# Mutating a nanobody against a barnase inhibitor

The starting design was a nanobody of 114 residues, modelled with all three CDR loops against a barnase inhibitor from Bacteroidota, or possibly one domain of that protein. All structures and binding changes described here came from computation, not from laboratory measurement.

Target sequence: MKTVKIDTNKIVDWNSFHKVFSDTMGFPGFYGNNMNAWIDCMTDIDNPGTGMTSVLVGKNETLVIELSNGRDLKERLPEIHEAILECSAFVNLRKLEFNEKALIAVSTNA

Starting nanobody: DVQLQESGGGLVQAGGSLRLSCAASGSILSLYGIGWWRQAPGKEREFVARIGRTGMIYLADSVKGRFTISIDSAENTLALQMNRLKPEDTAVYYCFASGRSLYWGQGTQVTVSS

Structure prediction before any mutation:
């Protein structure tokens, strides 16, 4: 199990959200700064060599996304907090359909 | 398992066009993404184009405006339309898919003469 920490104090709008995640995960320069792009990049974190992310996990390993001060983020930017949860669930959907471990776990105090 | 088979490579003069195809043995729609990478002699493989799980299209900066990637879901094939080709585009082009595993085609040679 691998953990990435997201400093939610740096997230103040959608632009900063995408910057924080792209910097933390190492999304490629062609990253489109939208949640479809976020889903595509996160979907490949267990597939090395795709170029969609620098942070990688092994097969059957879960990446923990730790949201620092998740309650604060939810209060300030509820749409962004919800998007993290919804899109993480969508990333996991294909894994769960094949009875495999979830790829992403979100740890939030919200 | 998904098997990928490329076609459409060849020799073309600079400024010309070429269309690559990649036939997949399994459903393309069940993949996390499908696309093209290329490798020029003495260089590492480099990203060219991809259609992601969500239908988003990604293009390397070096090919934006010149290359178009598409899926024909009825034929279960991936295409790369390459226009205004340059000698720098000369490479072996590999069809690539990400799914439960990584899948690569055998590659097709594209040679662009000046």
């Amino acid at each position: 199990m691998k953990t990435v920490k997201i400093d939610t104090n740096k997230i103040v709008d959608w632009n900063s959200f995408h910057k924080v995640f792209s910097d933390t995960m190492g999304f490629p320069g062609f990253y489109g700064n939208n949640m479809n792009a976020w889903i595509d990049c996160m979907t490949d974190i267990d597939n090395p060599g795709t170029g969609m992310t620098s942070v990688l996990v092994g097969k059957n390993e879960t990446l923990v996304i730790e949201l620092s001060n998740g309650r604060d983020l939810k209060e300030r930017l509820p749409e962004i907090h919800e998007a993290i949860l919804e899109c993480s669930a969508f990333v996991n959907l294909r894994k769960l359909e094949f009875n495999e471990k979830a790829l992403i776990a979100v740890s939030t105090n919200a | 398992d998904v098997q990928l088979q490329e076609s459409g490579g060849g020799l073309v003069q600079a400024g010309g066009s070429l269309r690559l195809s990649c036939a997949a043995s399994g459903s393309i729609l069940s993949l996390y993404g499908i696309g093209w990478w290329r490798q020029a002699p003495g260089k590492e493989r480099e990203f060219v184009a991809r259609i992601g799980r969500t239908g988003m299209i990604y293009l390397a900066d070096s090919v934006k405006g010149r290359f178009t990637i598409s899926i024909d879901s009825a034929e279960n094939t991936l295409a790369l339309q390459m226009n205004r080709l340059k000698p720098e585009d000369t490479a072996v082009y590999y069809c690539f898919a990400s799914g439960r595993s990584l899948y690569w085609g055998q590659g097709t040679q594209v040679t662009v003469s000046s």

Residues are numbered sequentially along each chain, without an antibody numbering scheme.

The binder's CDR2 lay along a target helix, where R50 formed a salt bridge with the target's D44, and T54 and Y58 hydrogen-bonded to the target's D40. In CDR1, Y32 rested against the target's T43 and R94. CDR3 met the target's N47 through S98, G99 and L102, while its R100 paired with the target's E100. This design was the first running best, and each variant added one mutation to the running best of the moment.

## 1. L to Y at position 102

With the running best as the baseline, L to Y at position 102 lowered predicted affinity. The leucine had rested against the target's N47, but with tyrosine the binder could not be placed reliably. The larger, rigid ring may have been too bulky beside this target loop. Leucine stayed.

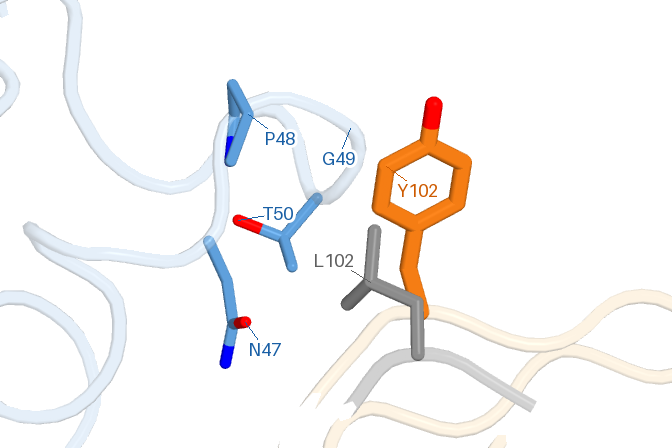
L to Y at binder position 102 near target N47, P48, G49 and T50, with the old side chain gray, the new one orange and target residues blue. The close-ups each come from a single predicted structure, whose polar contacts are dashed; a bond that most other predictions lack is treated as absent in the text.

## 2. R to T at position 50

R to T at position 50 brought a loss in predicted binding. The arginine had made a salt bridge with the target's D44 and lain against its M52. Threonine is short and uncharged, so it probably could do neither. No dependable model of the complex emerged, and arginine was kept.

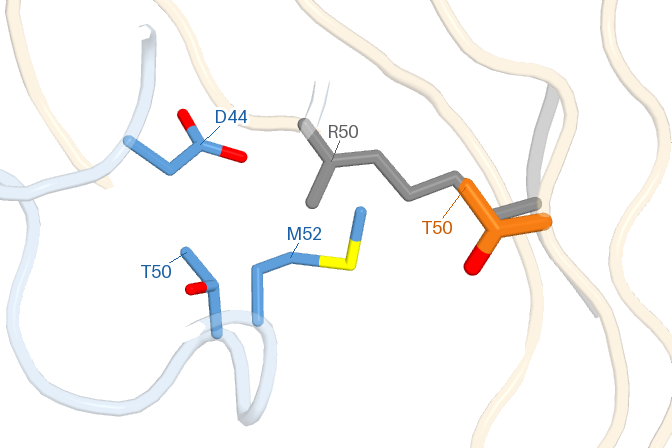
R to T at binder position 50, with target D44, T50 and M52.

## 3. S to E at position 30

Predicted binding after S to E at position 30 was on par with the running best. This CDR1 serine had hydrogen-bonded through its backbone to the target's R94. Glutamate only grazed that arginine, so the opposite charges did not become a salt bridge. The mutation was not carried forward.

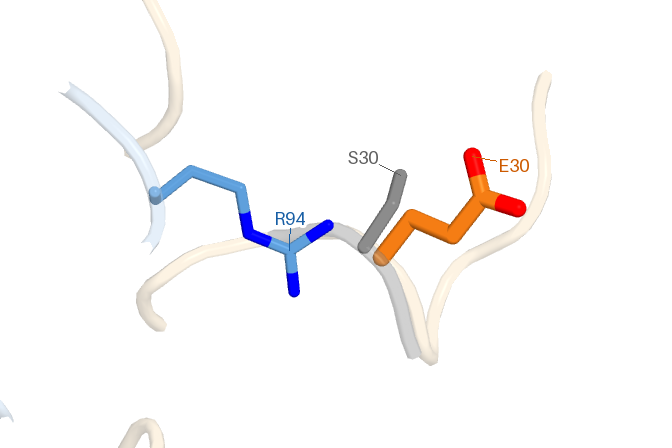
S to E at binder position 30, with target R94.

## 4. G to K at position 52

Relative to the running best, G to K at position 52 reduced predicted affinity. The glycine in CDR2 had only brushed the target's D40. Lysine might seem a natural partner for that acid, but the binder's placement became uncertain, perhaps because there was no room for a long side chain. Glycine remained.

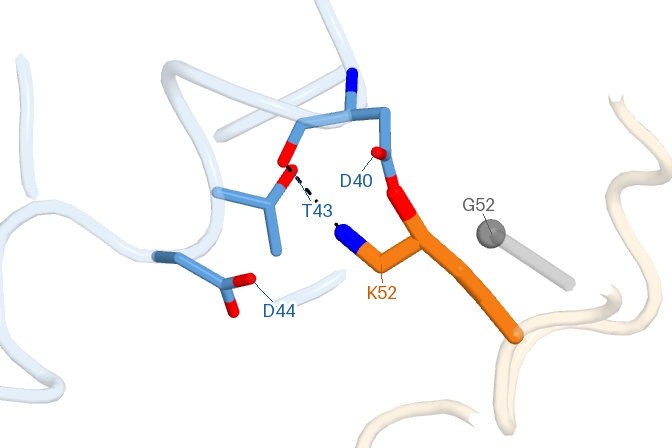
G to K at binder position 52, with target D40, T43 and D44.

## 5. T to S at position 54

T to S at position 54 produced a gain in predicted binding. Threonine had fitted against the target's N36, I39 and D40, hydrogen-bonding to D40 through both side chain and backbone. Serine, a methyl group smaller, kept the N36 contact and a hydrogen bond to D40.

The effects spread further. The binder's R53 lost hydrogen bonds to the target's D40, T43 and F90, while the binder's Y32 gained contact with the target's K95 and F98 and a hydrogen bond to its E100. Removing the methyl may have let the binder settle differently, so a local loss of contacts need not be a loss overall. This variant became the running best.

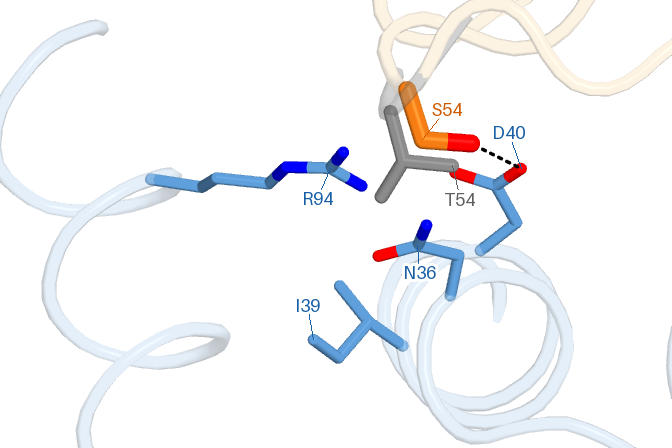
T to S at binder position 54, with target N36, I39, D40 and R94.

## 6. M to N at position 56

After M to N at position 56, modelled binding matched that of the running best. Methionine had lain against the target's N34 and N36. Asparagine stayed against N36 and hydrogen-bonded to N34, and the binder's S54 gained a hydrogen bond to the target's R94. New hydrogen bonds often just replace bonds to water, which may explain the even result. Methionine was retained.

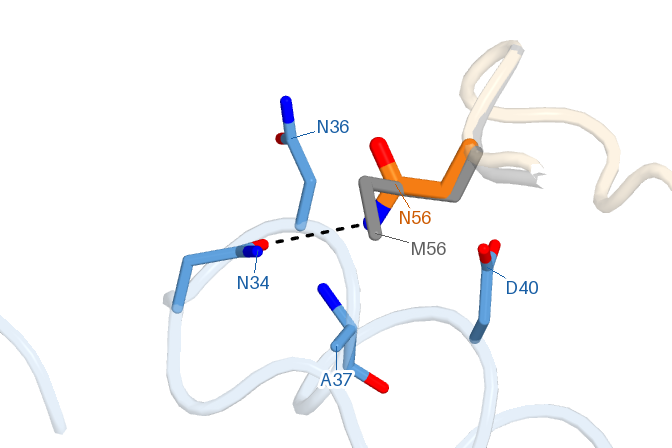
M to N at binder position 56, with target N34, N36, A37 and D40.

## 7. G to L at position 99

Against the running best, G to L at position 99 sharply lowered predicted affinity. The backbone of this CDR3 glycine had hydrogen-bonded to the target's N47, and with leucine no trustworthy arrangement was found. Glycine allows close approach and unusual backbone angles, and leucine may have prevented either. The mutation was dropped.

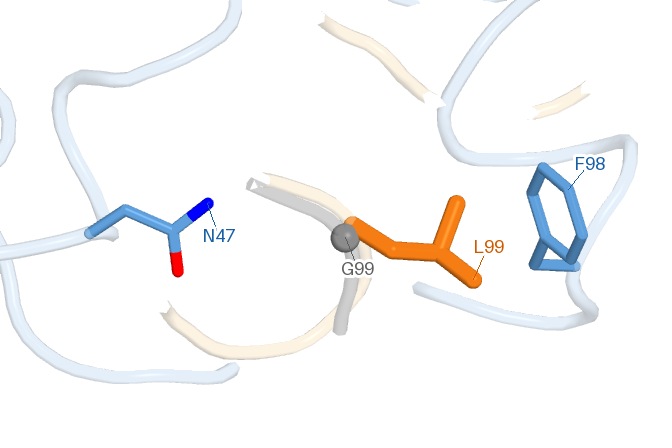
G to L at binder position 99, with target N47 and F98.

## 8. S to D at position 101

S to D at position 101 meant a loss in computed binding. Both serine and aspartate made only glancing contact with the target's N47 and K59, and the binder's R53 even gained a salt bridge with the target's E97. These contacts did not explain the decline. Serine stayed.

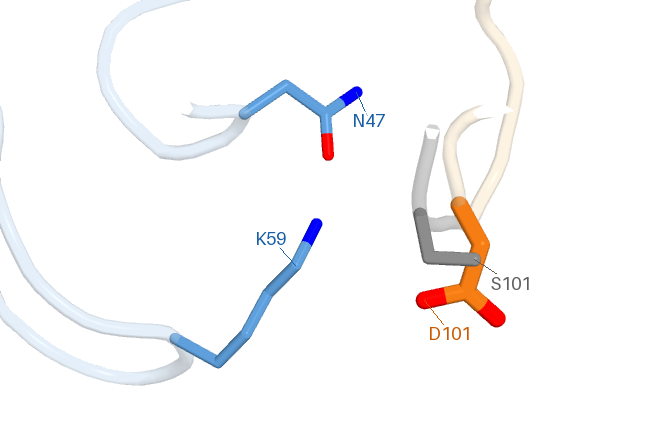
S to D at binder position 101, with target N47 and K59.

## 9. L to V at position 102

Predicted binding after L to V at position 102 was far better than that of the running best. In that design, leucine had sat against the target's G49 and T50, whereas the shorter valine lay against the target's N47. The binder's Y32 also nestled against the target's E100, and the binder's R100 gained a hydrogen bond to the backbone of the target's N99.

Taken with the tyrosine variant, this suggested that a compact side chain let CDR3 seat better against the target loop. Valine joined S54 in the new running best.

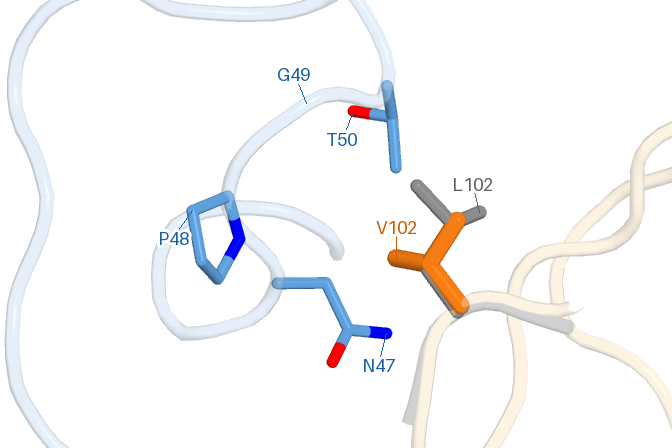
L to V at binder position 102, with target N47, P48, G49 and T50.

## 10. R to Q at position 100

R to Q at position 100 kept predicted affinity at baseline. Glutamine preserved both the backbone hydrogen bond to the target's K59 and the contact with its E100. The hydrogen bond to the target's backbone moved from N99 to F98. The positive charge therefore seemed dispensable, though the running best kept its arginine.

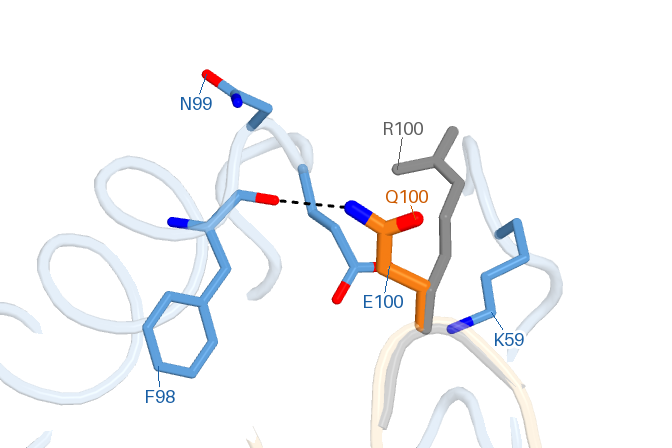
R to Q at binder position 100, with target K59, F98, N99 and E100.

## 11. Y to G at position 32

Y to G at position 32 caused a large loss in predicted binding. The tyrosine had spanned the target's T43, R94, K95, F98 and E100, hydrogen-bonding to the last. Glycine made no stable contact, and the binder's R100 lost its bond to the target's N99. Removing the ring probably left a gap in the interface. Tyrosine was kept.

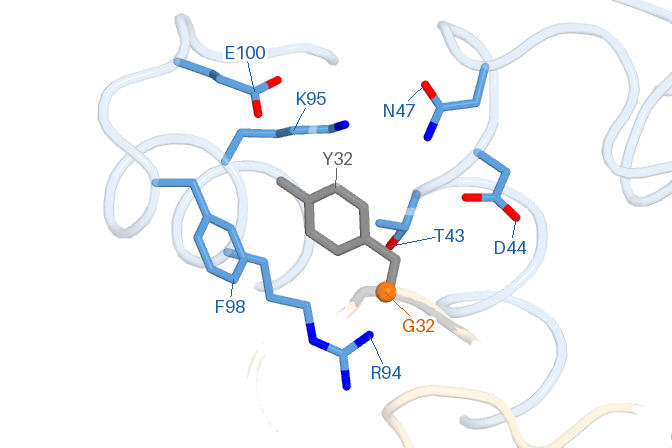
Y to G at binder position 32, with target T43, D44, N47, R94, K95, F98 and E100.

## 12. G to I at position 99

Modelled binding after G to I at position 99 was far worse than that of the running best. As with leucine, the complex could not be modelled convincingly once the glycine that bonded to the target's N47 was replaced. Both results suggested that this spot could not accommodate a bulky aliphatic side chain. Glycine stayed.

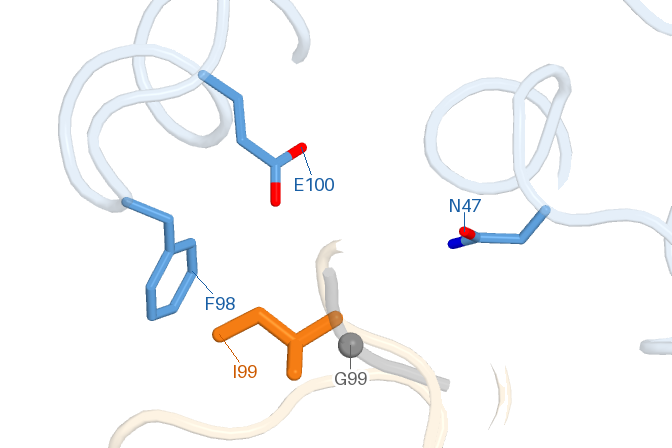
G to I at binder position 99, with target N47, F98 and E100.

## 13. Y to H at position 32

With the running best as the baseline, Y to H at position 32 left predicted affinity about the same. Histidine kept the contact with the target's T43 and the hydrogen bond to its E100, but no longer lay against its R94, K95 or F98. The binder's R53 gained a salt bridge with the target's E97, which may have compensated. A smaller polar ring appeared sufficient, but it was not adopted.

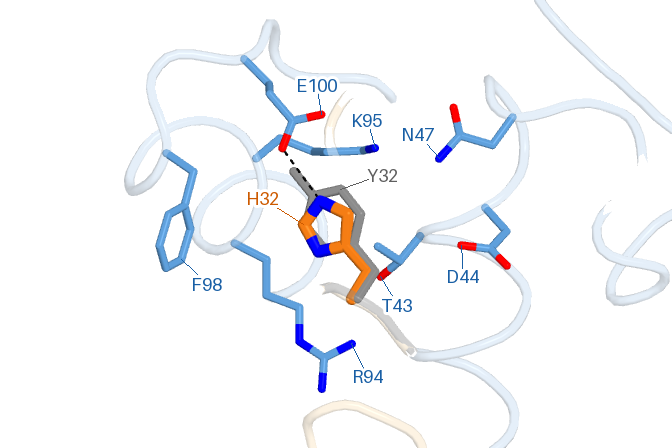
Y to H at binder position 32, with target T43, D44, N47, R94, K95, F98 and E100.

## 14. S to T at position 98

S to T at position 98 led to a large drop in predicted binding. This CDR3 serine had hydrogen-bonded to both D44 and N47 of the target. Threonine kept the D44 bond and pressed against the target's D44 and T50, but lost the N47 bond.

The binder's Y32 also lost its close fit against the target's E100, and the binder's R100 its bond to the target's N99. One extra methyl group apparently disturbed a tight polar site and its surroundings. Serine was retained.

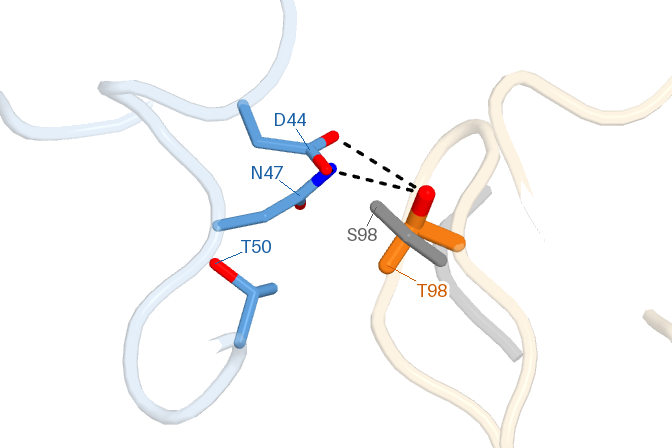
S to T at binder position 98, with target D44, N47 and T50.

## 15. Y to K at position 32

After Y to K at position 32, binding was predicted to be worse than that of the running best. Lysine lay against the target's T43, hydrogen-bonded to its backbone and formed a salt bridge with the target's D46. However, it gave up tyrosine's contacts with the target's R94, K95, F98 and E100, and the binder's R100 lost contacts with the target's N99 and E100.

Tyrosine and histidine both offered a ring that bonded to the target's E100, while glycine and lysine did not, so that feature may have mattered more than a new salt bridge. Tyrosine remained.

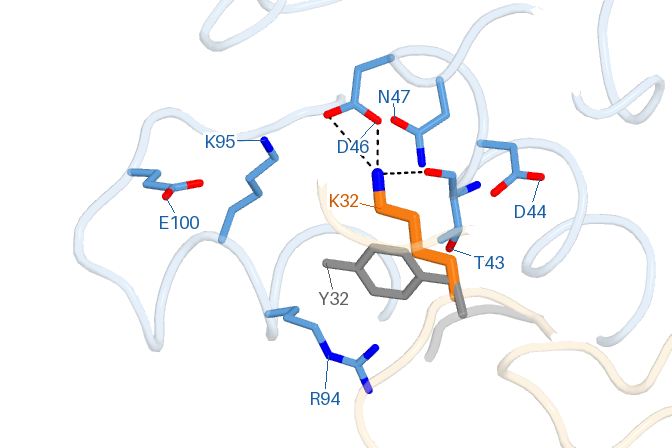
Y to K at binder position 32, with target T43, D44, D46, N47, R94, K95 and E100.

## 16. R to N at position 100

R to N at position 100 held predicted affinity near that of the running best. Asparagine kept only the backbone hydrogen bond to the target's K59, giving up arginine's contacts with the target's N99 and E100. Arginine, glutamine and asparagine all shared that bond, suggesting that the backbone mattered more here than the side chain. The running best was unchanged.

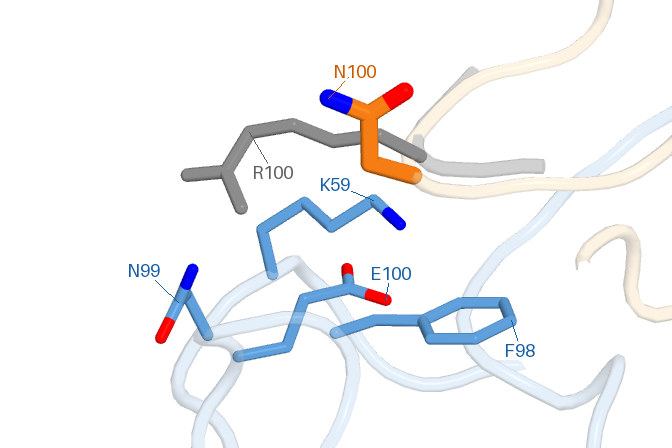
R to N at binder position 100, with target K59, F98, N99 and E100.

## 17. Y to L at position 58

Y to L at position 58 came with a large loss in computed binding. This CDR2 tyrosine had covered the target's F30, A37, D40 and M52 and hydrogen-bonded to D40. Leucine reached only F30 and M52, and the binder's R100 lost its bond to the target's N99. Hydrophobic contact alone seemed insufficient, although this variant could not separate the ring's role from the hydroxyl's. Tyrosine was kept.

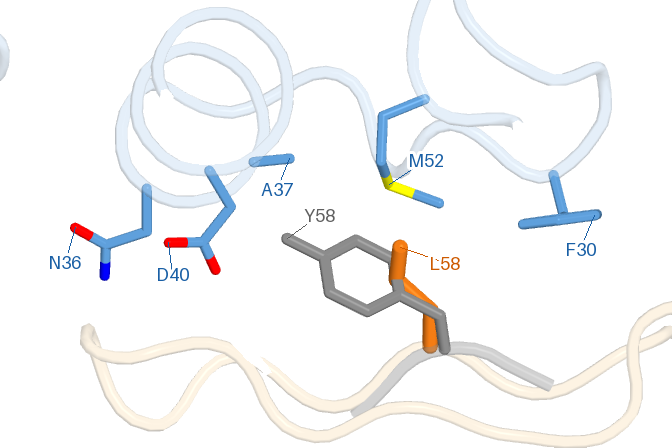
Y to L at binder position 58, with target F30, N36, A37, D40 and M52.

## 18. L to I at position 59

Predicted binding after L to I at position 59 was level with the running best. Either side chain merely skimmed the target's F30, so a swap between similar residues at the edge of the interface probably had little to disturb. Leucine stayed.

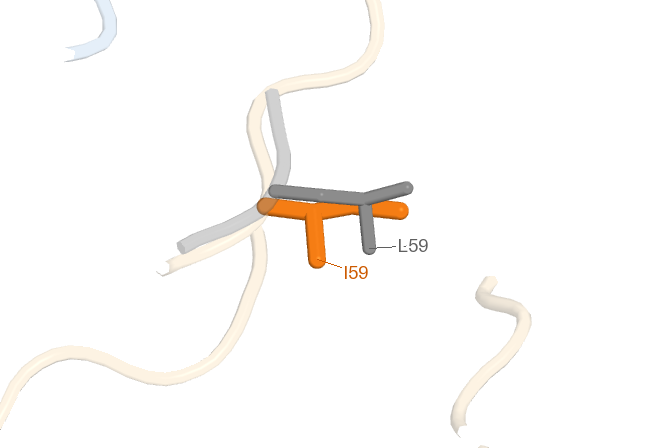
L to I at binder position 59, with no target residue close enough to be drawn.

## 19. S to D at position 30

S to D at position 30 kept expected affinity at baseline. In the running best, the serine made only faint contact with the target's F98, and aspartate did the same. Like the earlier glutamate result, this suggested a peripheral position where negative charge added little. Serine was retained.

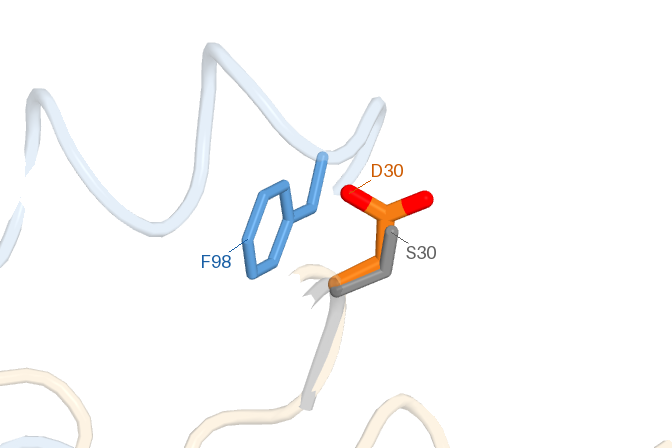
S to D at binder position 30, with target F98.

## The best design and what the target wants

The overall best design carried T to S at position 54 and L to V at position 102. Its interface was modelled with confidence, and it was predicted to bind far better than the starting nanobody.

Final nanobody: DVQLQESGGGLVQAGGSLRLSCAASGSILSLYGIGWWRQAPGKEREFVARIGRSGMIYLADSVKGRFTISIDSAENTLALQMNRLKPEDTAVYYCFASGRSVYWGQGTQVTVSS

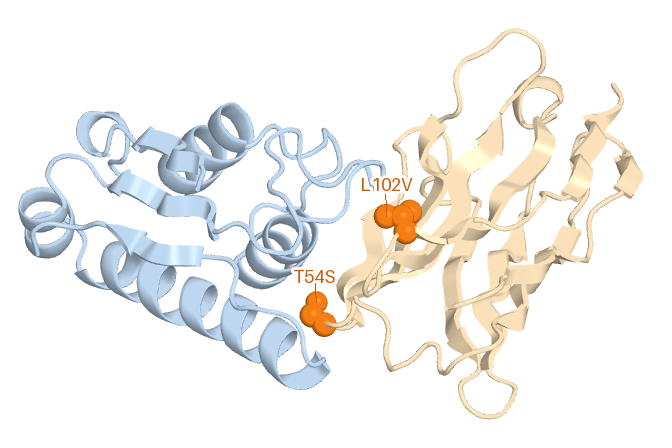
The whole final complex, with the target pale blue, the binder pale orange and the side chains that differ from the start shown as orange spheres.

The predictions favored a binder that met the target's acidic helix with well-fitted polar groups: arginine at position 50 for the target's D44, serine at 98 bridging the target's D44 and N47, and serine at 54 and tyrosine at 58 for the target's D40. At binder position 32, they favored a ring able to hydrogen-bond to the target's E100, either tyrosine or histidine. Beside the target's N47, they favored glycine at binder position 99 and a compact valine at 102. Binder positions 30, 56, 59 and 100 tolerated the mutations tried.

The predictions argued against adding bulk at binder positions 52, 98, 99 and 102, against aspartate at 101, and against giving up the arginine at 50 or the rings at 32 and 58. Overall, they favored keeping those anchors and trimming the side chains at 54 and 102, probably because this let the loops sit better on the target.